Biochemist: The target is a DUF305 domain-containing protein from Bordetella, possibly just one domain of it, and the binder is a 114-residue nanobody.

Target sequence: MPTQAQQTAAPAGGAVSAQHDKAMGELAGADKDFLENAAQSGHFEIEGSKLALEKSGNADVKTFAQKMIDEHGKVGAALAALAKQKGYDAPSGPSLMQQAKLKTLDMSDDGFDKRYAEMVGVTAHEDAVTLFRKASEEAKDPDVKAFAAKTLPALKEHLTASRALQSKVGGGK

Starting nanobody: QVQLVESGGGLVQAEGSLRLSCLVSGDISGGYLMGWYRQAPGKQREFVARIRSYGLIRYADSVRGRFTISKDNSKKTLYLQMGSLQPEDTAVYYCRLIDYGDYWGQGTQVTVSS

The predicted pose of the binder on its target:
């Protein structure tokens, strides 16, 4: 009787399942850090933009803020699903440092629009573009890498829009 | 998709107390912003109090120390405990929620008599 029949019959399902479980069960530390930082960044954008809807009387600020809530909401949902698929529960809110920045922004009365456009608009998106570009090039997990690459164009568009907003509200650059 | 229903308004004597409630129907995120606004006869709508999902609270100067905003996430309800009420607090009180959208309730009348 052929010994090849025993080898092919026994391992086909089990070997594929074991390889698949191992590959899906391991997330490199840098990929986990990306998912964590990206989730917190998205929450920061959304929370800051809700403050802008509350406090700003400027139509351009409100339009930008609503766009940030909508688009970072979608990105955040996709990120959370990807992270969970990889066995990681991504943060559900901004970091402690970002919460402190939101408190400072919330306490602004004069100059709220300028500070919002600078902090939540330009600076946060410059950081996000850098973060996602690095992951799009260097992430080990192919799904994480693809997510970063897919999202990066929207973040670049957001950065451009934030710089235009900053000019309109008198923020300088 | 999200709706806000205020309750708890009514007529109260000066120095009295009322508790307003705002029931949220629909799904809201973990990063919401909720607050109370009021509009007195012949005046523009003004800010009263706001609470964020992380407990950061802000009050208008005119109500600080007399009003307390709070929420119960399990009941999806925002509260405004109003104490030391004065005739100047007479207004329609509105609940507002900023989440993925910007939502307002229909308001509840508070009348403070001398």

Where is the site?

Structural biologist: On a mostly helical surface, where charged target residues such as E47, K50, E54 and D106 mingle with leucines. Numbering is sequential along each chain, with no antibody scheme. Mutations are always in the nanobody, and each candidate is compared with the template, the best design so far. All structures and binding effects are computed estimates, untested by experiment.

Biochemist: Is Y32Q/R58H something I'd regret ordering, binding-wise?

Structural biologist: Probably; predicted binding gets worse, with no reliable pose. Y32 in CDR1 only grazes target K50, while R58 in CDR2 forms a salt bridge with target D109, despite the like charge of target K55 nearby. Shorter, mostly neutral histidine would struggle to keep that bridge, though either mutation could be responsible.

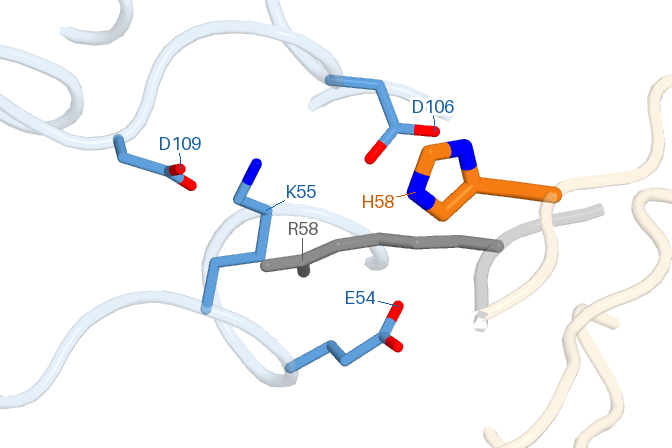
R58H near target E54, K55, D106 and D109, with the old side chain gray, the new one orange and target residues blue. Only one of the repeated predictions is pictured each time, with dashes for its possible hydrogen bonds; some don't hold up in repeat predictions, and the text doesn't count them.

Biochemist: True or false: Y32W/L33D makes the nanobody a weaker binder.

Structural biologist: True, it is predicted to be weaker, and its placement is uncertain. L33 in CDR1 rests against target K50, L51 and E54. Aspartate would put a negative charge beside that glutamate, a plausible cost I can't separate from the bulkier tryptophan's.

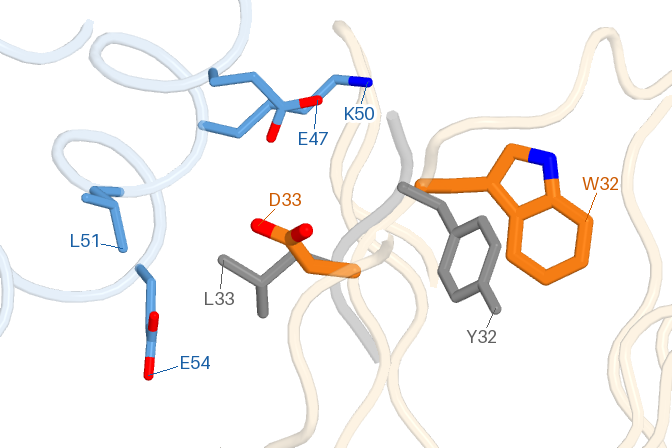
Y32W/L33D overlaid on the template's pose, near target E47, K50, L51 and E54.

Biochemist: Any binding penalty from I98N/Y100M?

Structural biologist: Yes, a predicted penalty, and no dependable docking. In CDR3, I98 lies against target K50, L53 and E54. Y100 touches target I69 and G73 and makes a backbone hydrogen bond to target Q66. Polar asparagine may suit the first patch poorly, but the mutations aren't isolated.

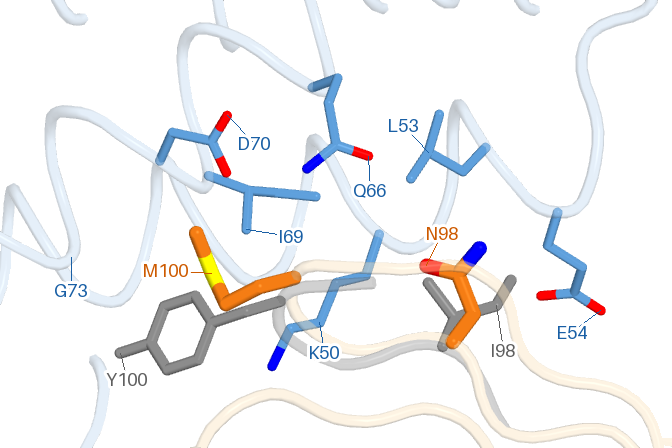
I98N/Y100M overlaid on the template's pose, near target K50, L53, E54, Q66 and I69.

Biochemist: What does Y32M do to the strength of the complex?

Structural biologist: Weakens it in the prediction, leaving the pose unresolved. The tyrosine's marginal contact with target K50 doesn't explain that; perhaps this position influences the shape of CDR1.

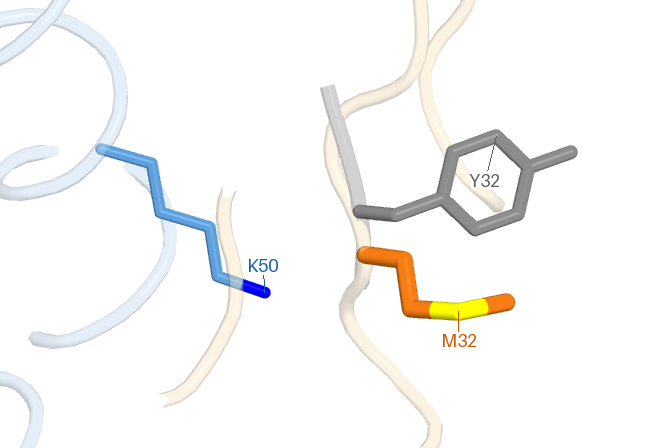
Y32M beside target K50.

Biochemist: Would I regret ordering R58K?

Structural biologist: Probably; expected binding worsens, and no convincing pose emerges. Lysine keeps the positive charge, so I infer that the bridge to target D109 benefits from arginine's reach and its broad, hydrogen-bonding guanidinium group.

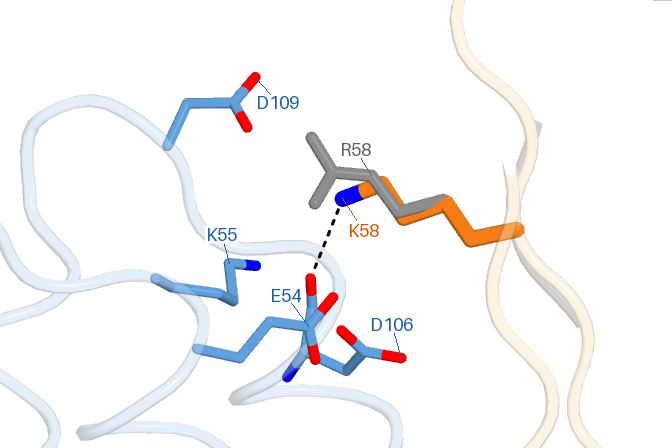
R58K near target E54, K55, D106 and D109.

Biochemist: True or false: L33N weakens binding.

Structural biologist: False; predicted binding barely shifts. Asparagine gives up leucine's packing and only brushes target E47 and K50, while nanobody Y54 loses target E47 and P94. In apparent compensation, nanobody Y37 hydrogen-bonds to target E54, and nanobody R52 bridges to target E54 and D106. The template keeps leucine.

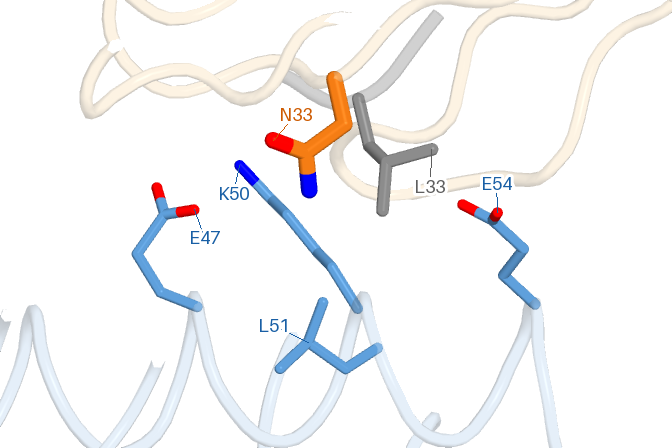
L33N near target E47, K50, L51 and E54.

Biochemist: Does G31D/R50L carry a binding penalty?

Structural biologist: Yes, a computed penalty, with no trustworthy pose. G31 in CDR1 hydrogen-bonds through its backbone to target K50, and R50 in CDR2 forms salt bridges with target E54 and D106. Leucine cannot pair with those acids, although the new aspartate may also contribute.

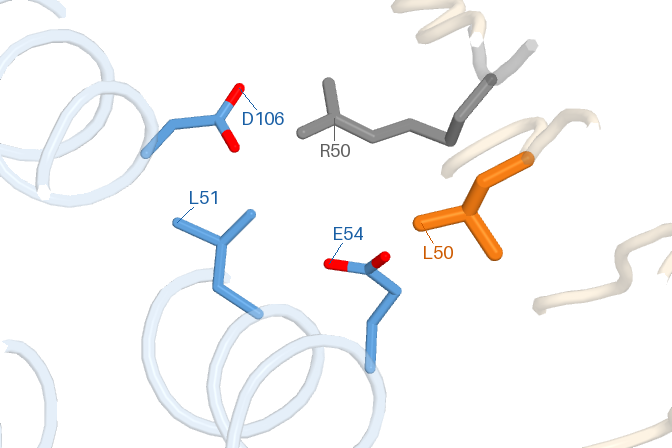
R50L, from G31D/R50L, near target L51, E54 and D106.

Biochemist: How does I98F/Y100F affect the strength of the complex?

Structural biologist: It is predicted to weaken it, and the docking is uncertain. Both side chains remain hydrophobic, so that property alone seems insufficient. A ring may fit poorly where I98 meets target K50, L53 and E54, or losing Y100's hydroxyl may matter.

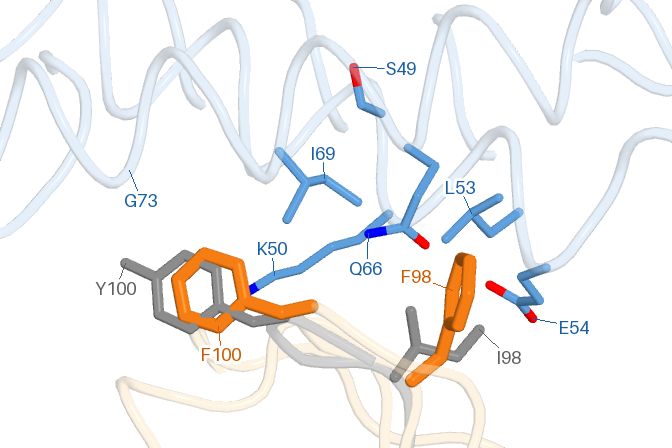
I98F/Y100F overlaid on the template's pose, near target K50, L53, E54, Q66 and I69.

Biochemist: Is Y32F/R96S an order I'd regret?

Structural biologist: Probably; modeled binding gets worse, without a settled pose. Y32 skims target K50, and R96 in CDR3 skims target L53 and E54. Such faint contacts don't explain the loss.

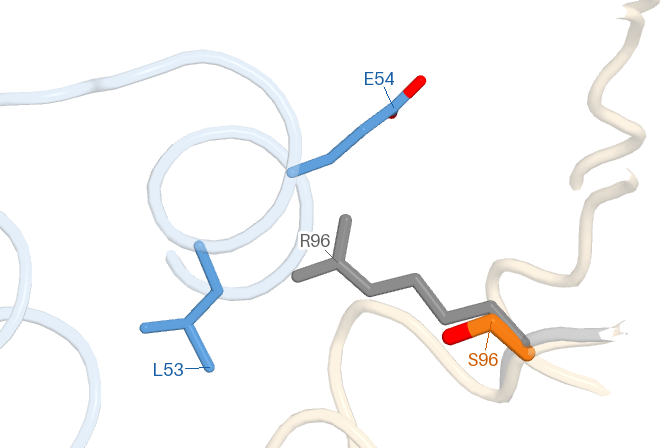
R96S, from Y32F/R96S, overlaid on the template's pose near target L53 and E54.

Biochemist: True or false: G31Q/Y32P makes a weaker binder.

Structural biologist: False, it is predicted to be stronger, and this candidate becomes the template. Q31 keeps the backbone hydrogen bond to target K50, and P32 still only grazes that lysine. Elsewhere, nanobody R58 gains a salt bridge with target D106. Proline restricts the backbone and glutamine is less flexible there than glycine, so the pair may steady CDR1, but neither earns the credit alone.

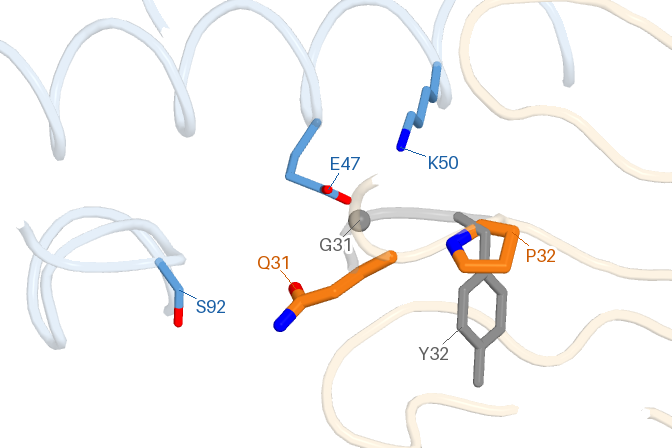
G31Q/Y32P near target E47, K50 and S92.

Biochemist: Any penalty from Y54F/R58H?

Structural biologist: Yes, a large predicted one, with no credible pose. In the template, Y54 in CDR2 leans on target P94 and Q99, while R58 bridges to target D106 and D109 and hydrogen-bonds to the D106 backbone. Histidine probably can't maintain that network, consistent with R58K, but removing the tyrosine's hydroxyl could cost something too.

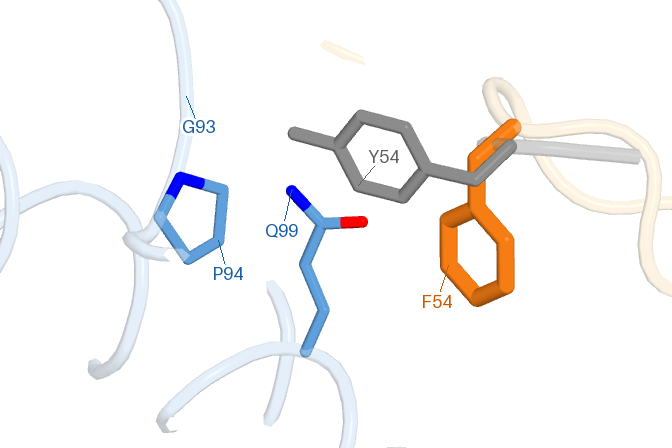
Y54F, from Y54F/R58H, overlaid on the template's pose near target G93, P94 and Q99.

Biochemist: What does Y100R do to the complex's strength?

Structural biologist: Nothing notable in the prediction, so the template stays. Arginine loses the ring's contacts with target I69 and G73 but retains the backbone hydrogen bond to target Q66. Nanobody Y37 gains a hydrogen bond to target E54, and nanobody R52 touches target L51. The ring appears dispensable.

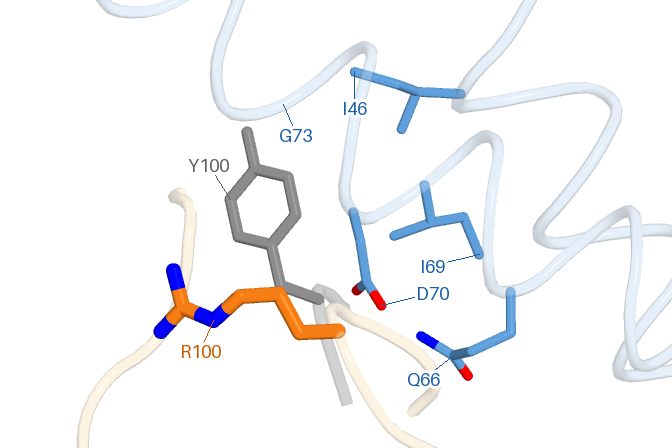
Y100R near target I46, Q66, I69, D70 and G73.

Biochemist: Would I regret ordering R52F/Y100R?

Structural biologist: No, it improves predicted binding and becomes the template. Position 52 in CDR2 trades a salt bridge with target D106 for packing against target E47 and L51. R100 keeps the backbone bond to target Q66, and nanobody Y37 again bonds to target E54. Since Y100R alone changes little, R52F probably drives the gain, perhaps by covering the leucine and the glutamate's nonpolar stem.

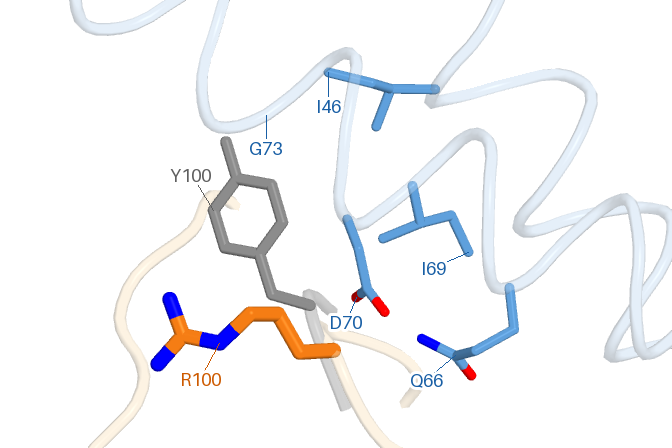
Y100R, from R52F/Y100R, near target I46, Q66, I69, D70 and G73.

Biochemist: True or false: L56T weakens the binder.

Structural biologist: False; predicted binding is far stronger, making this the template. L56 in CDR2 rests on target K103, whereas threonine hydrogen-bonds to target D106 through both backbone and side chain. A small hydroxyl-bearing residue seems well matched to that carboxylate. Nanobody L33 also gains contact with target L51, F52 with target K50, and R58 a bridge to target D109, though nanobody Y37 loses its bond to target E54.

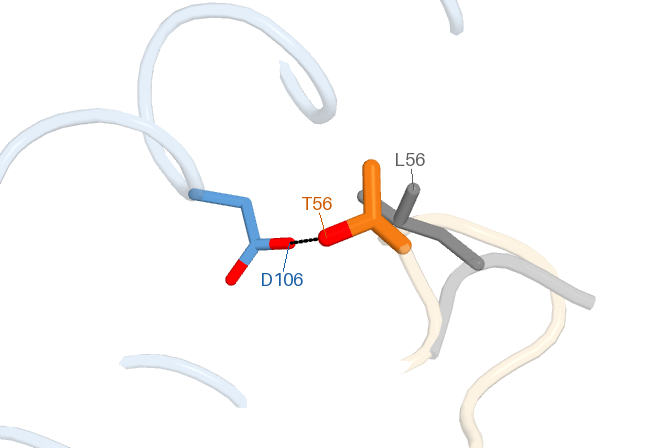
L56T beside target D106, with the earlier nanobody overlaid on the new pose.

Biochemist: Is there a binding penalty from Y54W/T56L?

Structural biologist: Yes, a predicted penalty, so the template stands. Tryptophan keeps tyrosine's contacts with target E47, P94, Q99 and L102 and adds a hydrogen bond to E47. Leucine returns to target K103, giving up the bonds to target D106. Nanobody L33 loses target L51, and nanobody F52 and D99 lose their packing and salt bridge, respectively, with target K50. Undoing L56T is the likely cause, but tryptophan's own effect remains unknown.

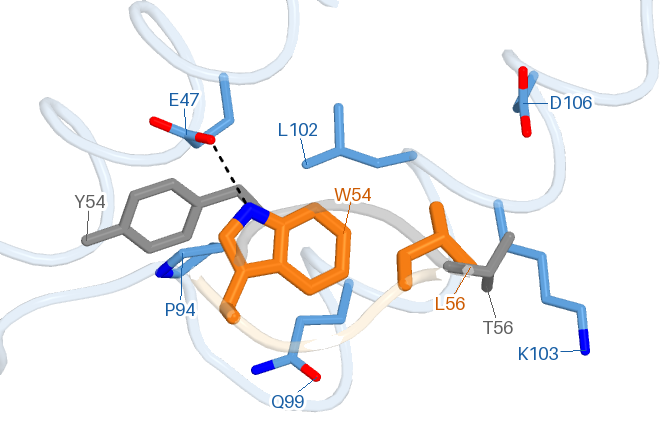
Y54W/T56L near target E47, P94, Q99, L102, K103 and D106, with the earlier nanobody overlaid on the new pose.

Biochemist: Which design is best overall?

Structural biologist: The one carrying G31Q/Y32P/R52F/L56T/Y100R. Its modeled interface is confident, and its predicted binding is far better than the starting nanobody's.

Final sequence: QVQLVESGGGLVQAEGSLRLSCLVSGDISGQPLMGWYRQAPGKQREFVARIFSYGTIRYADSVRGRFTISKDNSKKTLYLQMGSLQPEDTAVYYCRLIDRGDYWGQGTQVTVSS

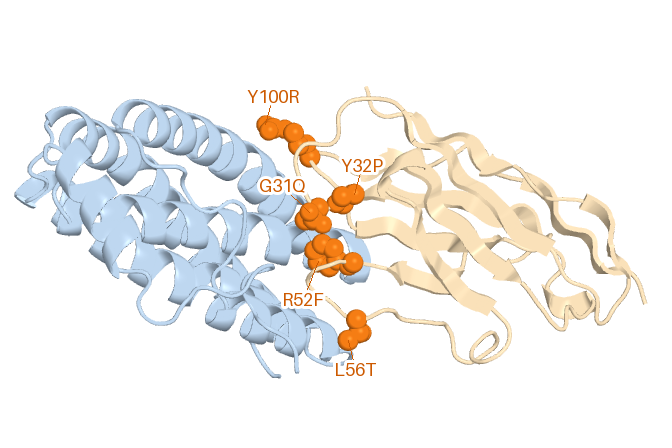
The whole final complex, with the target pale blue, the nanobody pale orange and side chains that differ from the start as orange spheres.

Biochemist: So what does this target want from a binder?

Structural biologist: The predictions favor polar partners for its acids: threonine at nanobody position 56 for target D106, arginine at 50 for target E54 and D106, and arginine at 58 for target D109. They also favor packing beside those pairs, with F52 against target E47, K50 and L51, Y54 against target P94, Q99 and L102, and I98 against target K50, L53 and E54.

In CDR1, the Q31/P32 pair is favored, and target K50 is held by the nanobody's Q31 backbone and by D99 from CDR3. Position 33 tolerates leucine or asparagine. Position 100 accepts tyrosine or arginine, both bonding to target Q66 through the backbone.

The predictions argue against lysine at 58, leucine at 56 and Y32M. Histidine at 58, leucine at 50, aspartate at 33 and replacements for I98 also look risky, though that evidence comes only from paired mutations.